Nanobody variants against an HscB co-chaperone homolog

The surface we are looking at is mostly helical, with a little loop alongside, and lies toward the N-terminal end of our target, the co-chaperone protein HscB homolog from Gammaproteobacteria. The binder that covers it is a nanobody. Every structure and binding effect here is a computed estimate that still needs testing at the bench.

Here is the target: MSEASGPDYFGLFGLPESFEVDTEALAERYRELQREAHPDRHAGGDDRQRRIAVQEAANINEGYRVLKDPVARARHLLERRGLPMNDETDTTMDPSFLMQQMELREQLAAVRQADDPFAALEDLRRTVDGAAREQREALAADFADGSQEALERAREGVRKLQFLQKLAAEADAVDEDLTEAS

And here is the starting nanobody: EVQLVESGGGLVKPGGSLRLSCAASGFTFELRAMAWFRQAPGKEREFVSAIARNGGTYYADSVKGRFTISRDNAKNSLYLQMNSLRAEDTAVYYCAALRLLRKYSTDPEDYLYWGQGTLVTVSS

Predicted complex (target, then binder):
């Protein structure tokens, strides 16, 4: 089974293959690639050149999306290390994580009915952001370790981080709703 | 404007050697994989060799062990050292630049920029 069946976005962007990414270097590489692929460079070209330019821009955007987002980046790293995640068959039900999920979802559901919804939302965001930070640190350590056992822990850690990111986005949506209603 | 200009072609006896050069301008050379293709009279253009951004090299089976591809990013130049030349190596050789974010390709349709070609004739 080939471990390099998909693209190597780290190599293609000229960045070290690691979970920790220099976000300024990533942004600079992205801007450089986008300037090279800009459609105006091929406005007078033939249909093949224009087709390739559109495909280049799409590929650059996908690579940037993957490397910029810690969840997508970690999934990409796992795939490159021969441990792709399969959301349909890979189920792990850590009881303490499931309890945390339930508690955080309950807090979010209660925000609108709290005495001070903005304060409740701020408390929720502080908890979610703290947990996400800890999970990103754990992922960085697991990928630096690189052992089979560490990469298996990283697979669970990606699921946890994905939940925390989704919950943060939901909290932001509630914040926007409350701000617009005021 | 983008230009790829090949040079170094000519007439050579079987067993001889030639070195092809390709000077690139008008695009960011180090961001693209580069390749050599060739086209013999009456035949389709075929892949000869490619070199990735990171320096990894790839060769068609028919030239492996005889041809060496290299690049010099400081000079925006691509090279092909051709040794142990055979009559079937007679062709027009083209320098080509690959679309962004591909490691290499043997498919001419994936190449964005092309040179005008340089003729190599291997004849007694």
């Amino acid at each position: 089974m080939s471990e390099a069946s998909g693209p190597d976005y780290f190599g293609l962007f000229g960045l070290p293959e690691s979970f920790e990414v220099d976000t300024e270097a990533l942004a600079e590489r992205y801007r450089e690639l986008q300037r090279e692929a800009h459609p105006d460079r091929h406005a007078g070209g033939d249909d093949r050149q224009r087709r390739i330019a559109v495909q280049e821009a799409a590929n650059i955007n996908e690579g940037y999306r993957v490397l910029k987002d810690p969840v997508a980046r970690a999934r990409h790293l796992l795939e490159r290390r021969g441990l792709p995640m399969n959301d349909e068959t890979d189920t792990t039900m850590d009881p303490s994580f499931l309890m945390q999920q339930m508690e955080l979802r309950e807090q979010l559901a209660a925000v609108r009915q709290a005495d001070d919804p903005f304060a409740a939302l701020e408390d929720l965001r502080r908890t979610v952001d703290g947990a996400a930070r800890e999970q990103r640190e754990a992922l960085a350590a697991d990928f630096a370790d690189g052992s089979q056992e560490a990469l298996e822990r990283a697979r669970e850690g990606v699921r946890k981080l994905q939940f925390l990111q989704k919950l943060a986005a939901e909290a932001d949506a509630v914040d926007e709703d409350l701000t617009e209603a005021s | 404007e983008v230009q790829l200009v090949e040079s170094g072609g000519g007439l050579v006896k079987p067993g001889g050697s030639l070195r092809l050069s390709c000077a690139a301008s008008g695009f960011t050379f180090e961001l693209r994989a580069m390749a050599w293709f060739r086209q013999a009279p009456g035949k389709e253009r075929e892949f000869v060799s490619a070199i990735a951004r990171n320096g990894g090299t790839y060769y068609a089976d028919s030239v492996k062990g005889r041809f060496t591809i290299s690049r010099d990013n400081a000079k925006n130049s691509l090279y092909l050292q051709m040794n142990s030349l055979r009559a079937e190596d007679t062709a027009v050789y083209y320098c080509a630049a690959l679309r962004l974010l591909r490691k290499y390709s043997t498919d001419p349709e994936d190449y964005l920029y092309w040179g005008q070609g340089t003729l190599v004739t291997v004849s007694s």

We number residues sequentially along each chain, without an antibody numbering scheme. Each design is made from the running best and compared with it. At first that is the starting nanobody, which cannot be placed reliably on the target.

1. What R32N in CDR1 produces is weaker predicted binding. A long, positive side chain becomes short and neutral, but neither version has a dependable pose, so we cannot point to a lost contact.

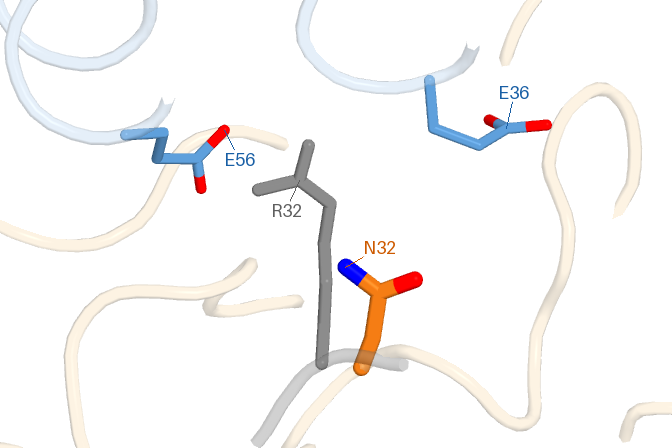
R32N near target E36 and E56, with the old side chain gray, the new one orange and target residues blue. Dashes in these pictures mark polar contacts in a single prediction; the discussion ignores those that don't recur across predictions.

2. Following R32Y/L112E, the binder is expected to hold the target less tightly. CDR1 trades a charge for an aromatic ring, and CDR3 trades a hydrophobic side chain for an acid. The placement stays uncertain, and we cannot separate the two effects.

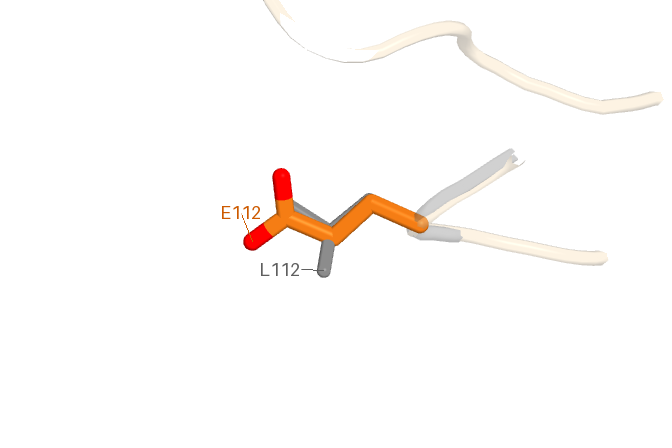
L112E, with the old binder laid onto the new pose and no target residue close enough to draw.

3. With L112Y alone, predicted affinity is diminished. Tyrosine is bulkier and more polar than leucine and may suit this CDR3 position less well, though we have no trustworthy contacts to check that against.

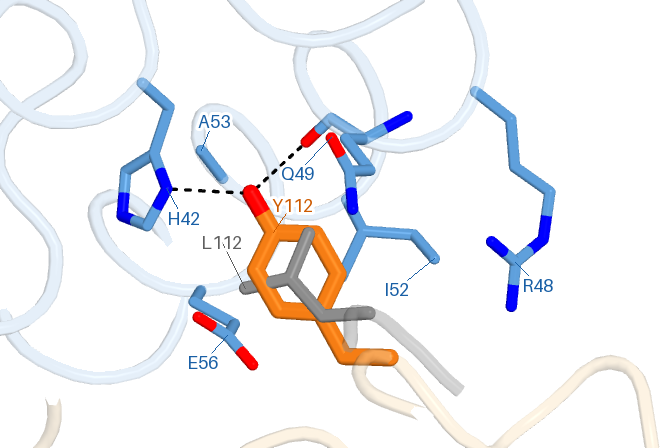
L112Y with target H42, R48, Q49 and I52.

4. For the L100H/D110I variant, binding probably deteriorates. CDR3 becomes more polar at one position and loses a negative charge at another. With the pose unresolved, either could be responsible, and the start remains the running best.

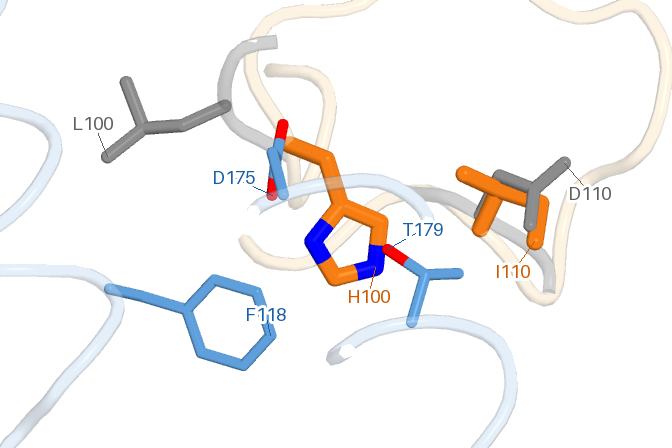
L100H/D110I with target F118, D175 and T179, the old binder laid onto the new pose.

5. What F27M/Y111L gives us is weaker computed binding. CDR1 and CDR3 each give up an aromatic ring, and again there is no reliable interface to explain the result.

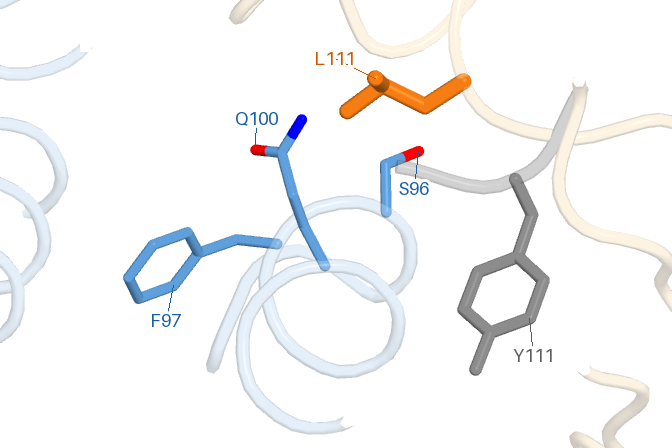
Y111L with target S96, F97 and Q100, the old binder laid onto the new pose.

6. Following R102W in CDR3, the nanobody is predicted to bind more tightly. We now have a credible pose, in which the tryptophan rests against target A4, near the N-terminus. A broad ring may suit that small nonpolar side chain, but without an earlier pose we cannot say this contact causes the gain. We carry R102W forward.

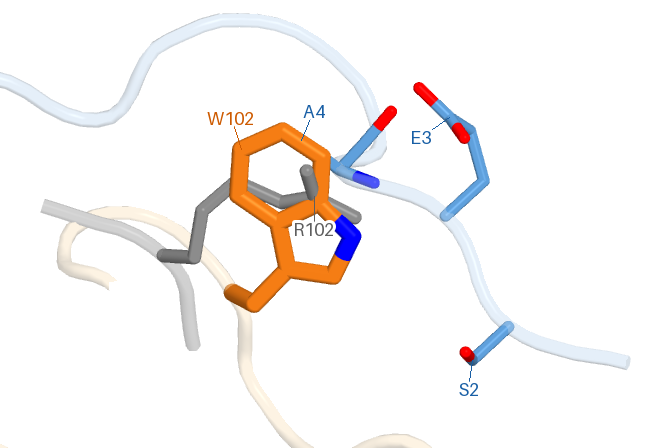
R102W beside target S2, E3 and A4.

7. With R53A/L112T, predicted affinity falls far below the running best. In CDR2, R53 lies against target G11 and hydrogen-bonds to its backbone. In CDR3, L112 nestles against target Q49 and I52, with a backbone hydrogen bond to Q49. Shortening both leaves no reliable pose, plausibly because two separate supports weaken at once.

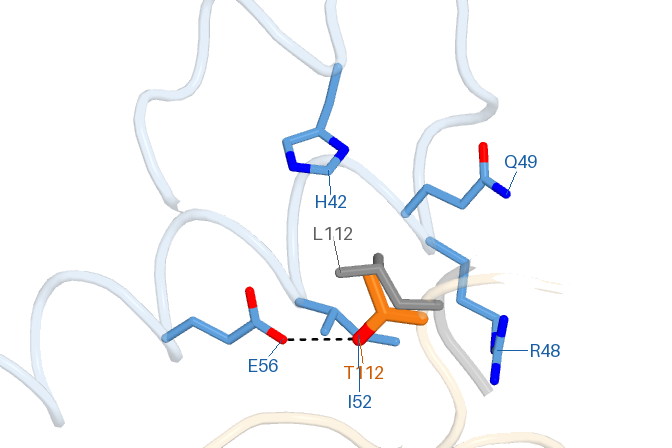
L112T with target H42, R48, Q49 and I52.

8. For the F27K variant, binding probably worsens. The CDR1 phenylalanine leans on target E36, so you might expect lysine to pair with that acid. Instead the placement becomes uncertain, suggesting that the ring supplies packing or loop shape that a charge cannot replace.

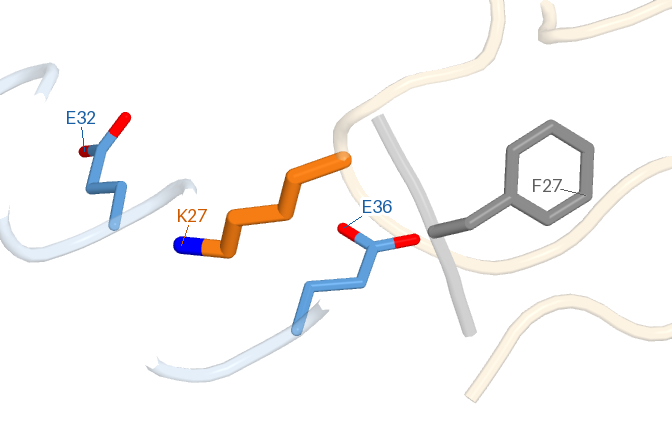
F27K near target E32 and E36.

9. What L31V in CDR1 produces is much tighter predicted binding. Leucine sits against target R29 and L33, whereas the shorter valine meets target L12. Elsewhere, binder T28 gains contact with target R29, and binder L101 with target Y9. The smaller side chain seems to let both CDR1 and CDR3 settle more snugly. L31V joins the running best.

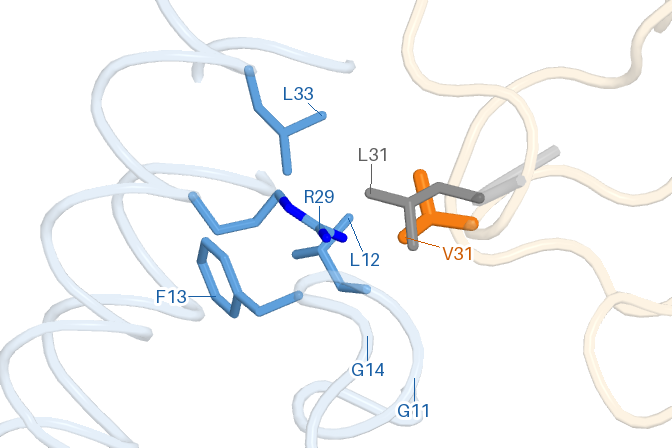
L31V among target L12, R29 and L33.

10. Following L100K, the binder is expected to hold on far less tightly. This CDR3 leucine fits against target L12, E56 and I60, with a backbone hydrogen bond to E56. Lysine leaves no dependable pose. Despite the nearby acid, burying a charge beside two hydrophobic residues is probably too costly.

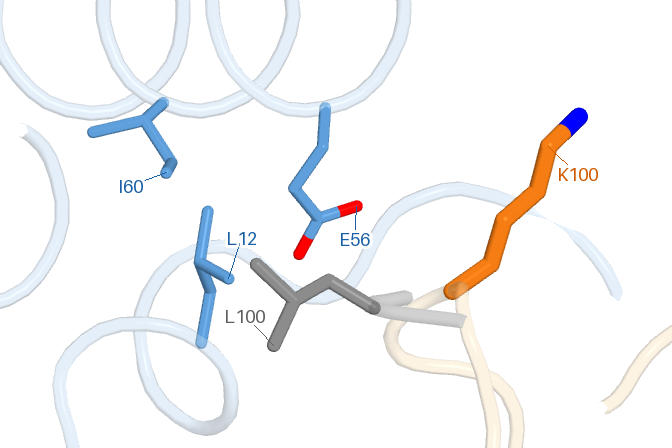
L100K with target L12, E56 and I60.

11. With F27R, computed affinity is greatly diminished. F27 only grazes target E36 in the running best, yet with arginine the binder can no longer be placed with confidence. So slight a contact hardly explains the loss. As with lysine, we may be seeing the ring's role in shaping CDR1.

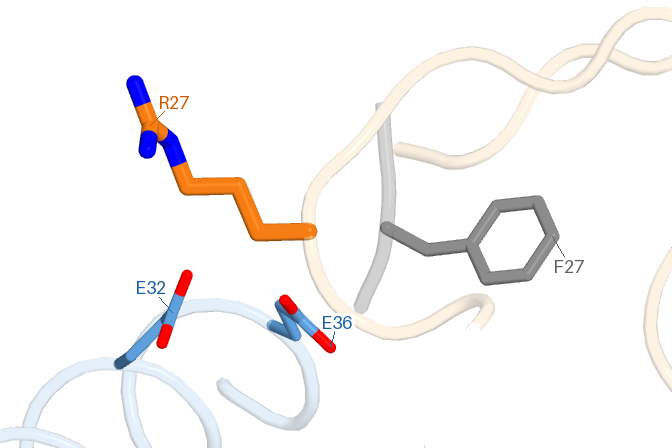
F27R near target E32 and E36, the variant laid onto the earlier design's pose.

12. For the V31W variant, binding probably deteriorates. Tryptophan leaves target L12 for E32, L33 and E36. Binder T28 and E30 both lose their hold on target R29, while binder R53 stops packing against target G11 and comes close to R29, positive against positive. The ring finds contacts of its own, apparently at its neighbours' expense.

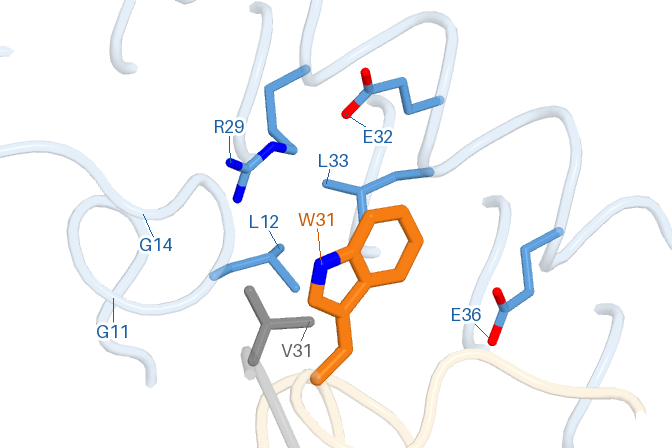
V31W with target L12, R29, E32, L33 and E36.

13. What E30Y/V31Y produces is far weaker modelled binding. Binder E30 forms a salt bridge with target R29, whereas Y30 finds no lasting partner. Y31 touches target L33 instead of L12, and binder T28 again parts from R29. Lost charge pairing and added bulk may both contribute.

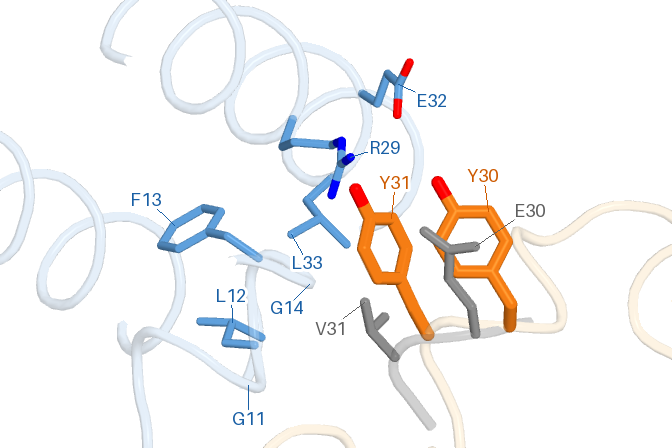
E30Y/V31Y with target L12, R29, E32 and L33.

14. Following N54D/E109N, the nanobody is predicted to bind more tightly. Position 54 in CDR2 has no persistent target contact before or after. Position 109 in CDR3 exchanges a salt bridge with target R48 for simple packing against it, and binder R53 loses its hydrogen bond to the target G11 backbone. These contacts do not explain the gain, and neither edit can take sole credit. We carry both forward.

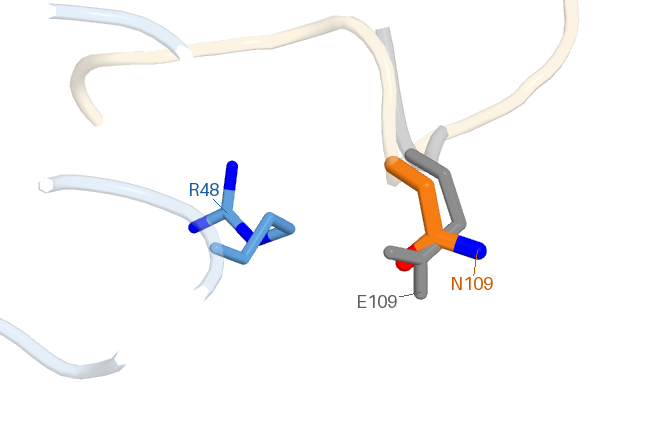
E109N beside target R48.

15. With T28L/L101A, predicted affinity drops steeply. In CDR1, leucine keeps the backbone hydrogen bond to target E36 but loses threonine's side-chain bond, and shifts from target R29 to E32 and L33. In CDR3, L101 spans target P7, D8, Y9, L12 and N59, whereas alanine just brushes L12. Binder F27 and R32 gain contacts with E36, evidently too little to compensate. Emptying the L101 site looks costly, although this pair does not isolate it.

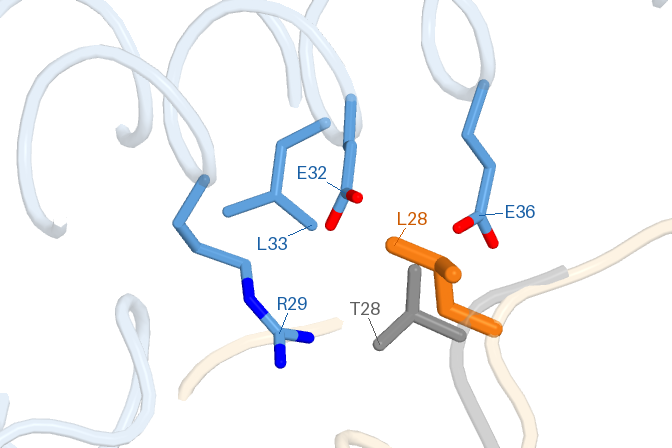
T28L with target R29, E32, L33 and E36.

16. For the T28H variant, binding probably weakens. Histidine keeps both kinds of hydrogen bond to target E36, which also gains packing from binder F27, a salt bridge from R32 and a hydrogen bond from Y113. But like leucine, histidine leaves target R29 for E32 and L33. The compact fit of threonine may matter more than those added contacts.

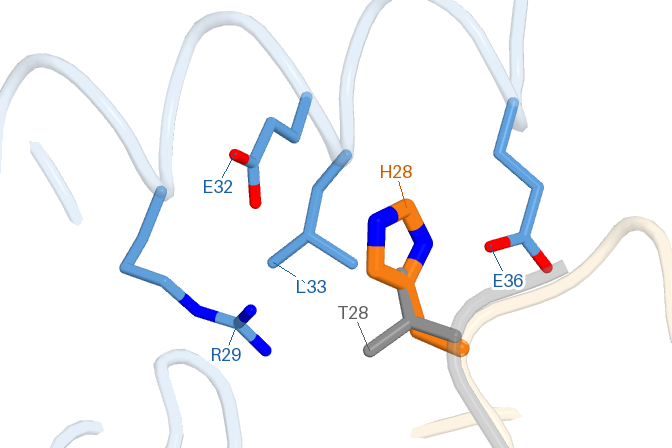
T28H with target R29, E32, L33 and E36.

17. What L100A/K103M in CDR3 produces is much weaker predicted binding. No convincing pose remains. K103 only skims target M1, while L100 fills the space by target L12, E56 and I60. Given design 10, losing the leucine is the likelier cause, though we cannot rule out K103M.

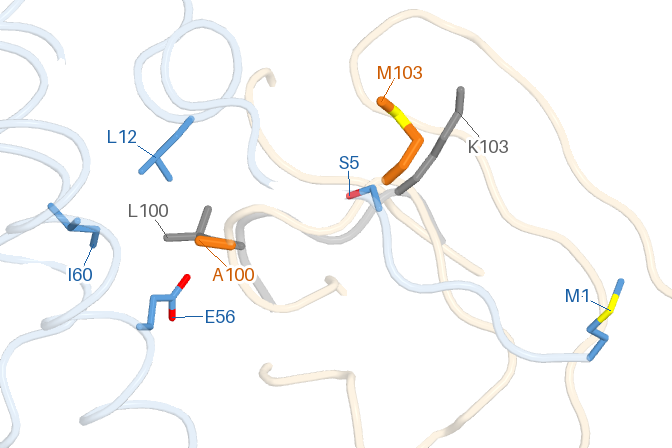
L100A/K103M with target M1, S5, L12, E56 and I60.

18. Following W102R, the binder is expected to hold about as tightly as the running best. This reverses the edit of design 6, and now neither side chain keeps a steady contact with the target. The advantage of tryptophan apparently depends on the surrounding sequence. The running best keeps W102.

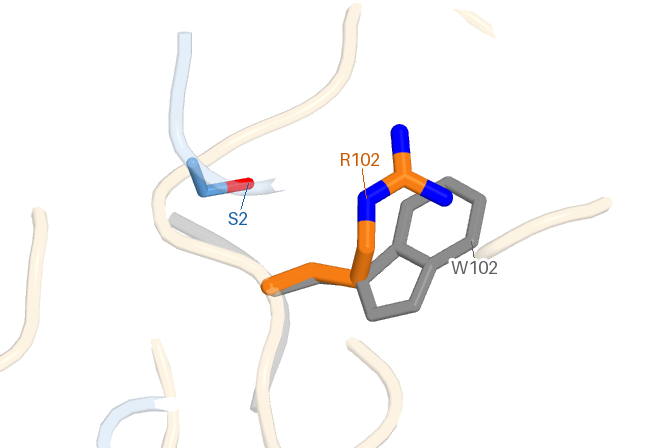
W102R near target S2.

The best overall is design 14, which carries L31V/N54D/R102W/E109N: EVQLVESGGGLVKPGGSLRLSCAASGFTFEVRAMAWFRQAPGKEREFVSAIARDGGTYYADSVKGRFTISRDNAKNSLYLQMNSLRAEDTAVYYCAALRLLWKYSTDPNDYLYWGQGTLVTVSS

It is predicted to bind far better than the start, and we can have moderate confidence in its modelled interface.

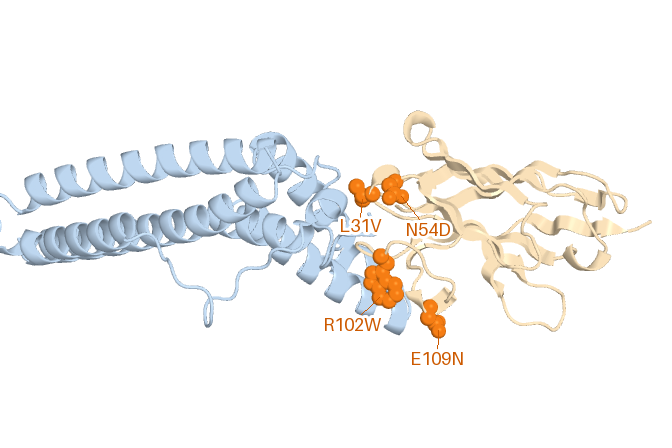
The whole final complex, with the target pale blue, the binder pale orange and the side chains that differ from the start as orange spheres.

So what does this target want from a binder? The predictions favor a hydrophobic centre around target L12, made of leucines at binder positions 100 and 101 and a small valine at 31. Beside it, they favor an aromatic ring at 27, a compact threonine at 28 to hydrogen-bond with target E36, and an acid at 30 to pair with target R29.

Around that centre, binder R32 and R53 form modelled salt bridges with target E56 and D8 respectively, and binder L112 lies against target Q49 and I52. Our evidence for positions 30, 53 and 101 comes from contacts and paired edits, so it is less direct. D54 and N109 are favored as a pair, and in this final setting position 102 accepts either tryptophan or arginine.

The predictions disfavor larger side chains at 28 and 31, trimming the central leucines, and a positive charge at 27 or 100, even with a target acid close by.